Biochemist: The target is a general secretion pathway GspH domain-containing protein from Comamonas.

Target sequence: MVRSAMSSAAGEFQASVLRARNEAANKNICTTMCLSTTTNADAPSCDTKGENDWQKGWIIFLNLDCDSSLNSPKKSNDVFFVRQDGDPNILIQSQSSPAVRKISFNSRGYNALSNATELDLIYQTSNNINTKKYGINICLDALGRTRLIPGNNSCSNYK

Starting minibinder: DDSYANEFGSPQVLYDFAYDIYRYFRRGDATLDDLEYAFKAVRAWLRKAKREGLPLGYKDKNGDVSLKDLYDLYYVLRRVVRENQ

Backbone model:
């Protein structure tokens, strides 16, 4: 069922964001959550090849130097969460320019290393009918809070 | 001290963060503690920029916010924090 799969994917993404934020606040260490196509490797890293679909996988790692440009965790043990690739019919992607491919939290759990963040969950079908009906947008604010809004809305304009 | 500055790499990123916190505070969505953190972060970054001799027109290469804009925000934040202590 498409609606249930979309809600589950959105919830999983939100849980990962919350995990990254809470780990940062609890350890007083910056964290980075990033799109990763190397989640099966011994030393996973952020994608640098322009991938925009977070359903290809993501990682969360400790970023001790608070370096927002860091793509390769300094130690493999800094990676504390790995999400393997998900349902290929569900895309989680940014429409912004540049695309949002990283989300970072500072030592207080604030979203302080990146701009305001909006990600779209899109259900792909052969006829694209379900894209509008089941669309979800994920909003992330400066306090590190997330919310889900219906697709075809903007996080900046939705109440 | 300078630990606040290390969490922000540019005046653009810091300005956007601190301005959002300020807006949230004015509408009751953020606490005075959040606002004080934003103020201290801006202050620390400006102190670092002064030690490094950055000019008032300094921007990151993809940003629209200058160091001068960050000073302007600093004074707004300082006033509001003082008014609420």

All structures and binding effects here are computed, with nothing measured in an assay.

The first trial pairs p.Phe8Thr with p.Ile21Phe. The binder's loop residue Phe8 rests against target Ala112, and its Ile21, in helix 1, against target Leu143. What happens?

Structural biologist: The pair comes out far behind the starting design in the prediction, with no reliable placement on the target. Threonine may cover Ala112 poorly, or phenylalanine may crowd Leu143, but their effects can't be separated.

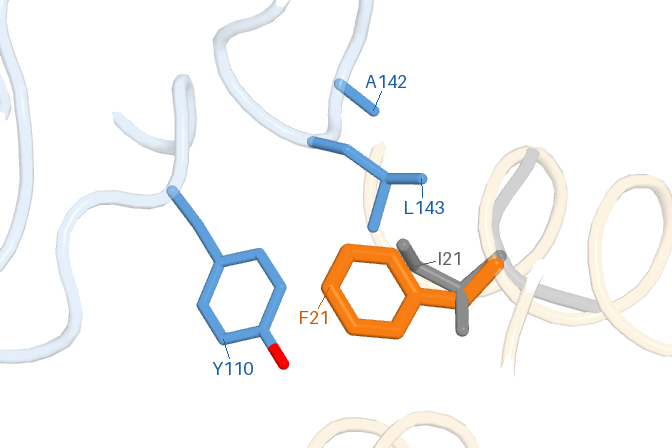
The p.Ile21Phe change overlaid on the earlier pose, with the old side chain gray, the new one orange, and target Tyr110, Ala142 and Leu143 blue. Throughout, dashed lines are the polar contacts of just the one model drawn; some don't hold up in repeat predictions, and the text doesn't count them.

Biochemist: What about p.Val13Ala with p.Phe39Tyr? Val13 in helix 1 touches target Leu113, while Phe39 in helix 2 has no consistent target contact.

Structural biologist: Predicted binding is stronger, and both changes enter the running best. Neither new residue keeps contact with the target, so the contacts don't explain the gain. Alanine suits helices better than valine, but either change could be responsible.

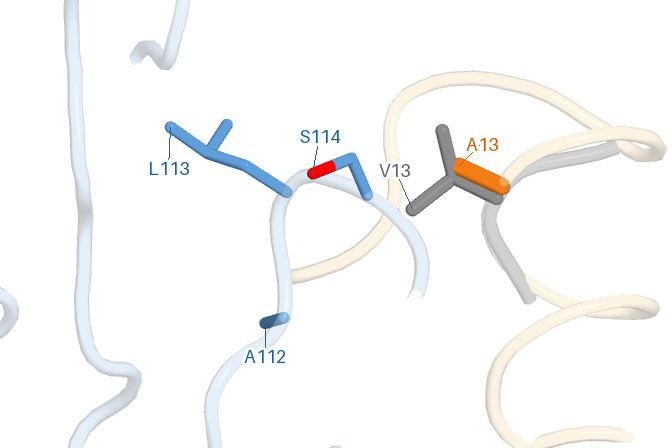
The p.Val13Ala change beside target Ala112, Leu113 and Ser114.

Biochemist: Binder Asp16, in helix 1, grazes target Asn115. How does p.Asp16Arg fare?

Structural biologist: It is predicted to be harmless but brings no gain, so Asp16 stays. Arginine only brushes target Thr117, suggesting that charge matters little at this edge.

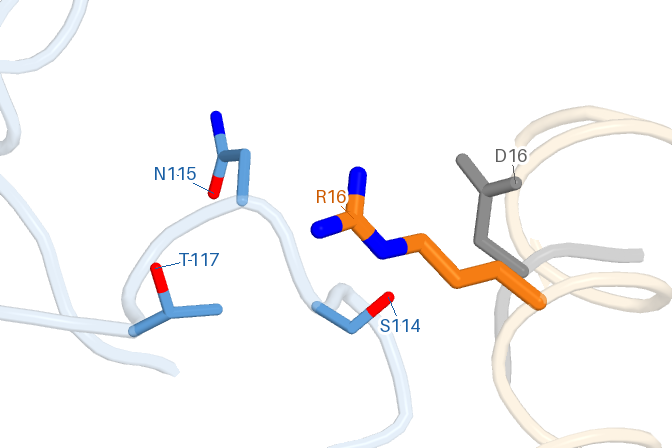
The p.Asp16Arg change near target Ser114, Asn115 and Thr117.

Biochemist: In the binder's loop, Glu7 lies against target Cys30, Cys66 and Asn106 and hydrogen-bonds to Asn106 and Ser107. Its neighbor Phe8 covers target Ala112. What do p.Glu7Asp and p.Phe8Glu do together?

Structural biologist: They come out behind the running best in the prediction. Asp7 sits against target Leu113 instead, and Glu8 just reaches target Ser68. Aspartate may be too short for the hydrogen bonds, and glutamate may replace a nonpolar ring poorly.

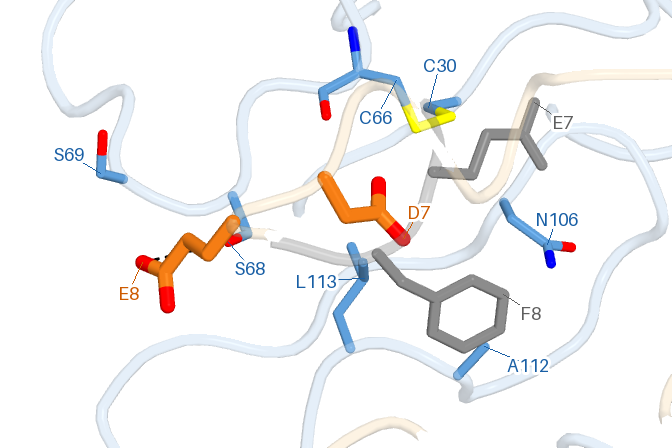
The p.Glu7Asp and p.Phe8Glu changes with target Ser68, Asn106, Ala112 and Leu113.

Biochemist: Next are p.Phe17Tyr and p.Asp29Ile. Phe17 in helix 1 meets target Tyr110 and Ala142, and loop residue Asp29 holds target Arg145 through a salt bridge and a backbone hydrogen bond.

Structural biologist: Predicted binding is much weaker, and no convincing complex forms. Isoleucine cannot make the salt bridge, and tyrosine may bury a hydroxyl without a partner. Either could account for the loss.

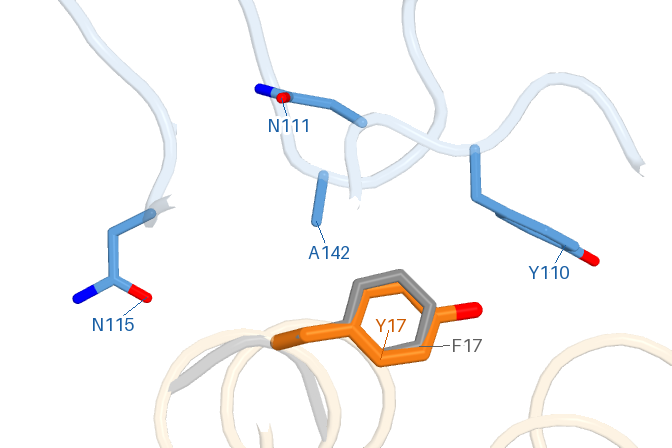
The p.Phe17Tyr change overlaid on the earlier pose, near target Tyr110 and Ala142.

Biochemist: And p.Arg27Thr? That helix 1 arginine lightly touches target Asn157 and Lys159.

Structural biologist: It is predicted to be harmful. Threonine makes no lasting target contact, so arginine's reach may be useful, though such faint contacts offer little explanation.

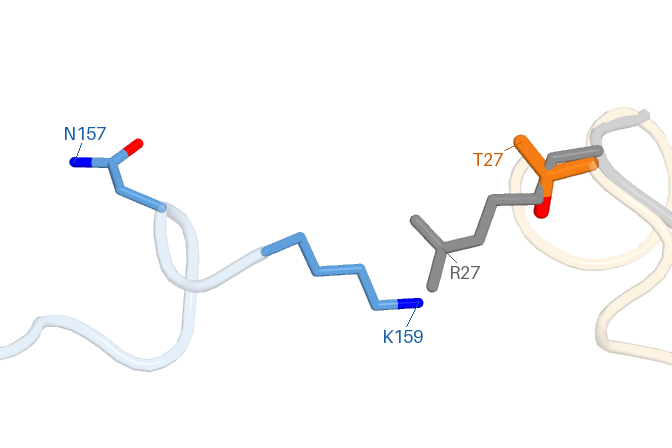
The p.Arg27Thr change with target Asn157 and Lys159.

Biochemist: Binder Asp34, in helix 2, hydrogen-bonds to target Tyr110 and sits against Leu143. What follows from p.Asp34Phe?

Structural biologist: The design falls far behind in the prediction and has no dependable bound position. Phenylalanine cannot keep that hydrogen bond, and its ring probably lacks room.

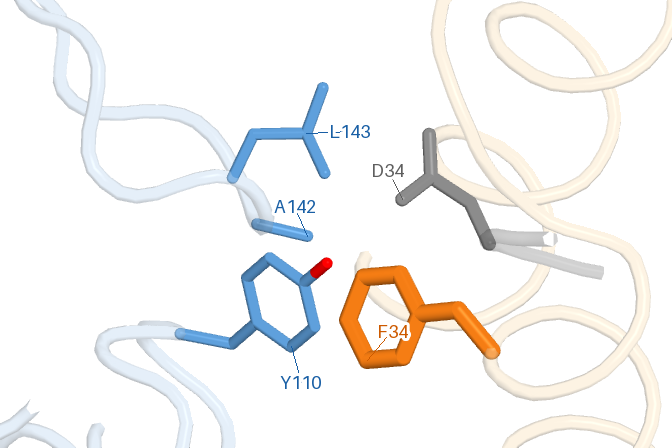
The p.Asp34Phe change among target Tyr110, Ala142 and Leu143.

Biochemist: How about p.Asp34Trp, at the same contact with target Tyr110 and Leu143?

Structural biologist: That is predicted to be very harmful too, again leaving the placement uncertain. Both results suggest that this spot needs a small hydrogen-bond acceptor, despite its hydrophobic neighbors.

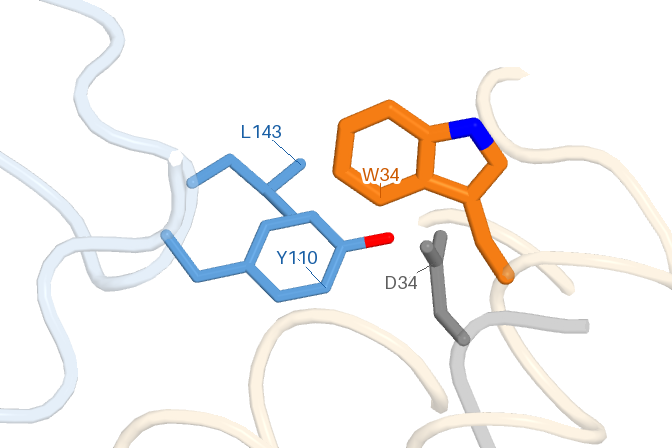
The p.Asp34Trp change beside target Tyr110 and Leu143.

Biochemist: Now p.Glu7Asp comes with p.Ala30Ile. Glu7 bonds to target Asn106 and Ser107, and Ala30, also in a loop, skims target Leu143.

Structural biologist: Predicted binding is far weaker, with no trustworthy arrangement of the two proteins. Both trials containing Asp7 lose ground, consistent with a need for length there, but neither isolates it. Isoleucine could also crowd the interface.

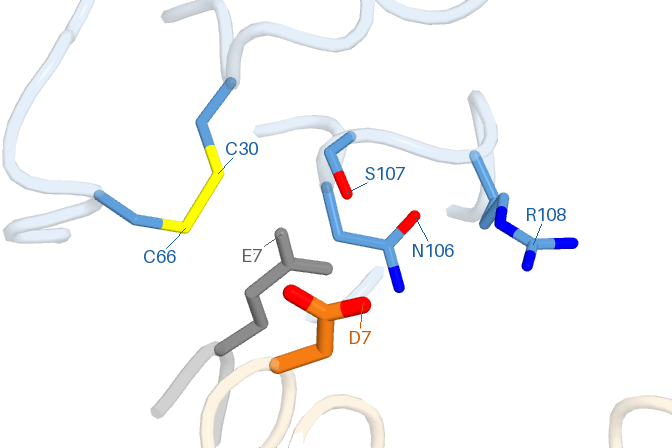
The p.Glu7Asp change near target Cys30, Cys66, Asn106 and Ser107.

Biochemist: Tyr24 in helix 1 lies against target Asp141, Leu143 and Lys159 and hydrogen-bonds to the Ala142 backbone. What does p.Tyr24Trp do?

Structural biologist: It comes out far behind in the prediction. Tryptophan touches target Asp141, Ala142 and Leu143 but loses the hydrogen bond and the Lys159 contact. Binder Arg27 gains a bond to the backbone of that lysine, while binder Glu7 loses its contact with target Cys30 and a bond to Ser107. The larger ring may shift the whole binder.

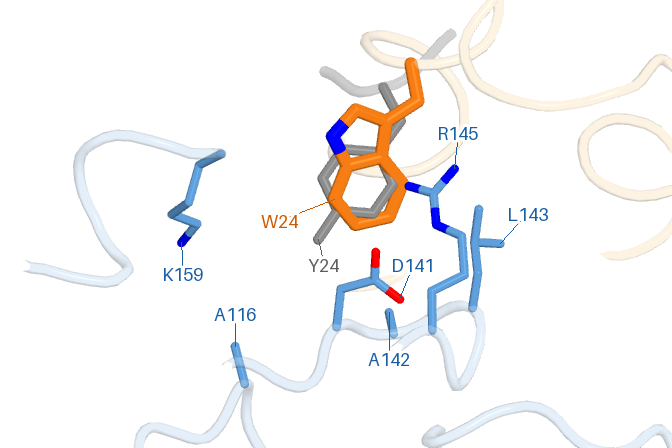
The p.Tyr24Trp change with target Asp141, Ala142, Leu143 and Lys159.

Biochemist: Binder Ile21 leans on target Leu143. What about p.Ile21Trp alone?

Structural biologist: The change is predicted to be strongly harmful, and no well-defined complex emerges. Space beside Leu143 is probably limited, which would also fit the earlier trial containing Phe21.

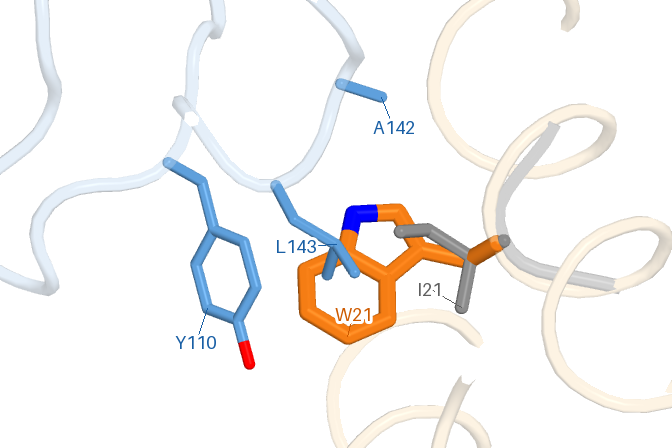
The p.Ile21Trp change overlaid on the earlier pose, beside target Tyr110, Ala142 and Leu143.

Biochemist: Then comes p.Phe17Asp, replacing the ring that meets target Tyr110 and Ala142.

Structural biologist: Predicted binding is weaker. Aspartate keeps the Ala142 contact but loses Tyr110, and binder Glu7 loses its bond to target Asn106. A short, charged side chain probably covers this largely nonpolar patch poorly.

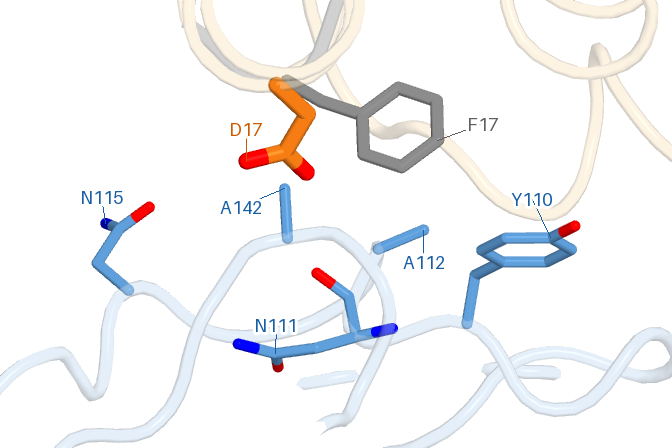
The p.Phe17Asp change near target Tyr110, Ala112 and Ala142.

Biochemist: What of p.Ala13Ile with p.Asp20Ser, both in helix 1? Ala13 has no regular target partner, and Asp20 only grazes target Ala142.

Structural biologist: Together they come out behind in the prediction. Ile13 brushes target Ala112, Leu113 and Asn115, Ser20 still grazes Ala142, and binder Glu7 loses contact with target Cys30. Bulk at position 13 may displace the loop, although serine could also destabilize the helix.

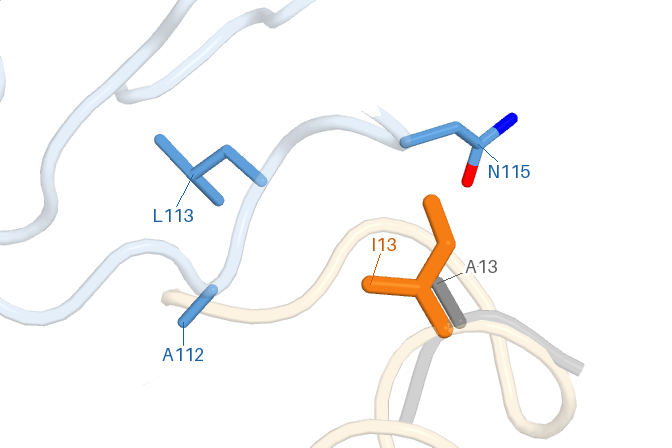
The p.Ala13Ile change with target Ala112, Leu113 and Asn115.

Biochemist: Tyr37 in helix 2 hydrogen-bonds to target Asn106 and rests on Arg108 and Tyr110. How does p.Tyr37Glu compare?

Structural biologist: It is predicted to be harmful. Glutamate forms a salt bridge with Arg108 and still touches Tyr110, which binder Ile21 now also meets. However, binder positions 37 and 7 both lose their bonds to Asn106. The new charge pair apparently cannot make up for those bonds and the ring.

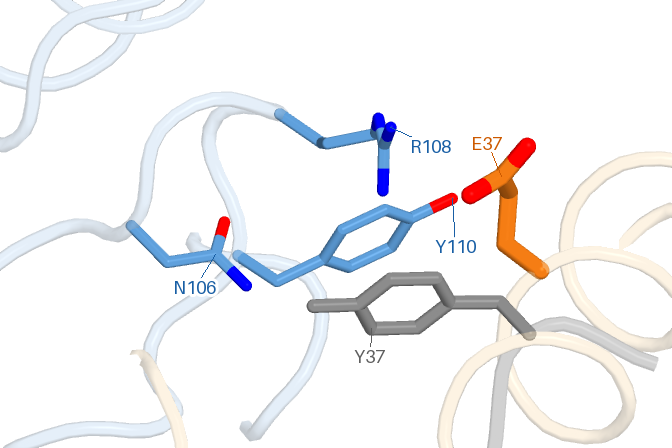
The p.Tyr37Glu change beside target Asn106, Arg108 and Tyr110.

Biochemist: And p.Glu7Gln? The loop glutamate touches target Cys30 and Cys66 and bonds to Asn106 and Ser107.

Structural biologist: This comes out ahead in the prediction and joins Ala13 and Tyr39 in the running best. Glutamine bonds to the side chain and backbone of Ser107 and still touches Asn106, though that hydrogen bond and the cysteine contacts go. It offers the same reach without a charge, which may make it easier to withdraw from water.

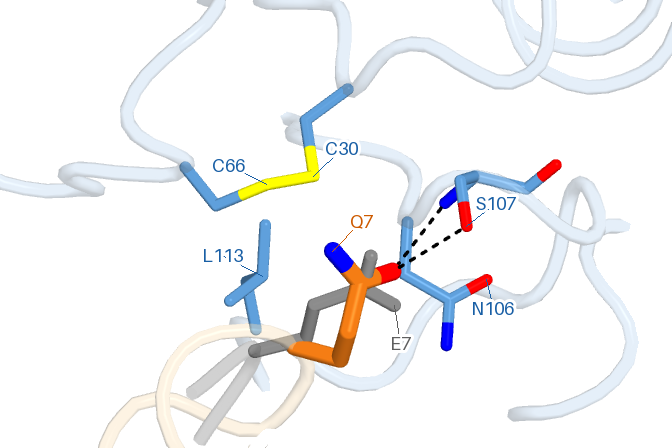
The p.Glu7Gln change among target Cys30, Cys66, Asn106 and Ser107.

Biochemist: Next is p.Ala13Met with p.Tyr37Leu. Ala13 now skims target Ala112, while Tyr37 still bonds to target Asn106 and lies against Arg108 and Tyr110.

Structural biologist: Predicted binding is much weaker than for the running best, and the binder finds no clear seat. Leucine lacks tyrosine's hydroxyl and flat ring, and methionine adds bulk at position 13. Either or both may matter.

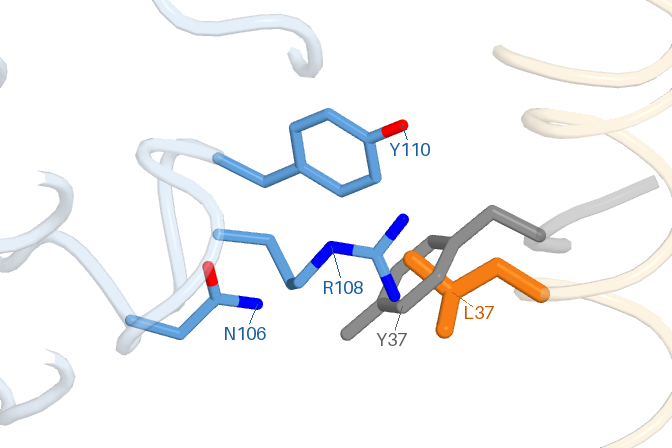
The p.Tyr37Leu change near target Asn106, Arg108 and Tyr110.

Biochemist: What happens with p.Tyr24Met? Here the tyrosine touches target Asp141, Ala142, Leu143 and Lys159, with its bond to the Ala142 backbone.

Structural biologist: The design comes out behind in the prediction. Methionine retains only Asp141 and Leu143. Binder Phe17 and Ile21 gain contacts with target Asn111 and Ala142, respectively, but polar links disappear: a bond from Gln7 to target Ser107, one from Arg23 to target Lys159, and the salt bridge from Asp29 to target Arg145. As with tryptophan, the effects spread, suggesting that tyrosine helps set the binder's orientation.

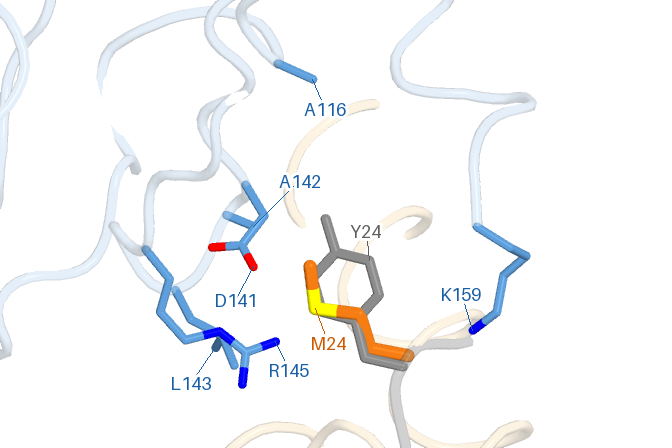
The p.Tyr24Met change with target Asp141, Ala142, Leu143 and Lys159.

Biochemist: How does p.Ile21Val fare, where helix 1 meets target Leu143?

Structural biologist: Predicted binding is much stronger, making this the running best. Valine only lightly touches Leu143, while the backbone of binder Gln7 gains a hydrogen bond to target Asn106. Removing one carbon may let the binder settle more comfortably, consistent with the losses in trials that put large rings here.

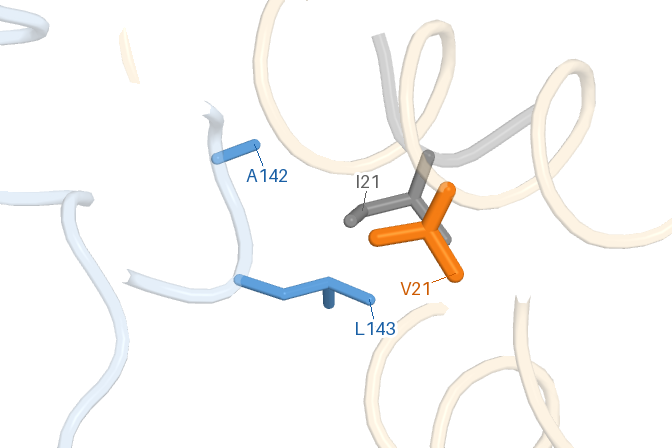
The p.Ile21Val change beside target Ala142 and Leu143.

Biochemist: Which design is best overall?

Structural biologist: The one carrying p.Glu7Gln, p.Val13Ala, p.Ile21Val and p.Phe39Tyr. It comes out far ahead of the start in the prediction, with a confidently modelled interface.

Final sequence: DDSYANQFGSPQALYDFAYDVYRYFRRGDATLDDLEYAYKAVRAWLRKAKREGLPLGYKDKNGDVSLKDLYDLYYVLRRVVRENQ

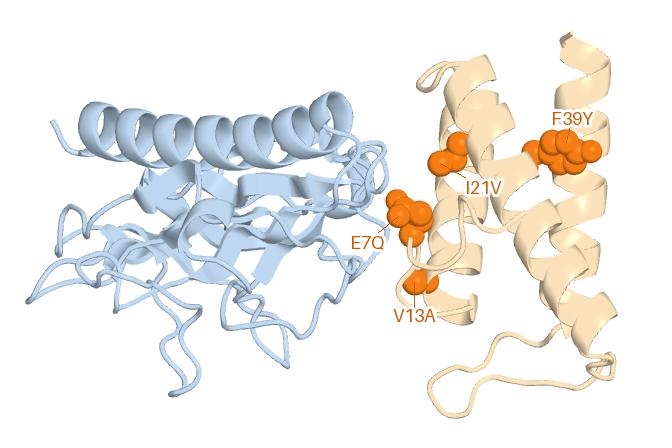
The final complex, with the target pale blue, the binder pale orange and side chains that differ from the start as orange spheres.

Biochemist: So what does this target want from a binder?

Structural biologist: The predictions favor closely fitted cover over target Tyr110, Ala112, Ala142 and Leu143. On the binder, that means phenylalanine at 17, probably phenylalanine at 8, a small nonpolar valine at 21, and tyrosine at 24.

Around that patch they favor specific polar partners: neutral Gln7 for target Asn106 and Ser107, compact Asp34 for target Tyr110, aromatic Tyr37 for target Asn106 and Arg108, and long Arg27 for the backbone of target Lys159. The final model also has salt bridges from binder Asp29 and Asp33 to target Arg145 and Arg108, respectively, though neither is tested alone. A small residue seems preferable at 13, but that evidence comes only from paired changes.

The predictions argue against large rings at 21 or 34, acidic replacements at 17 or 37, tryptophan or methionine at 24, and probably a shorter side chain at 7. Fit and preserved hydrogen bonds appear to count for more here than added bulk.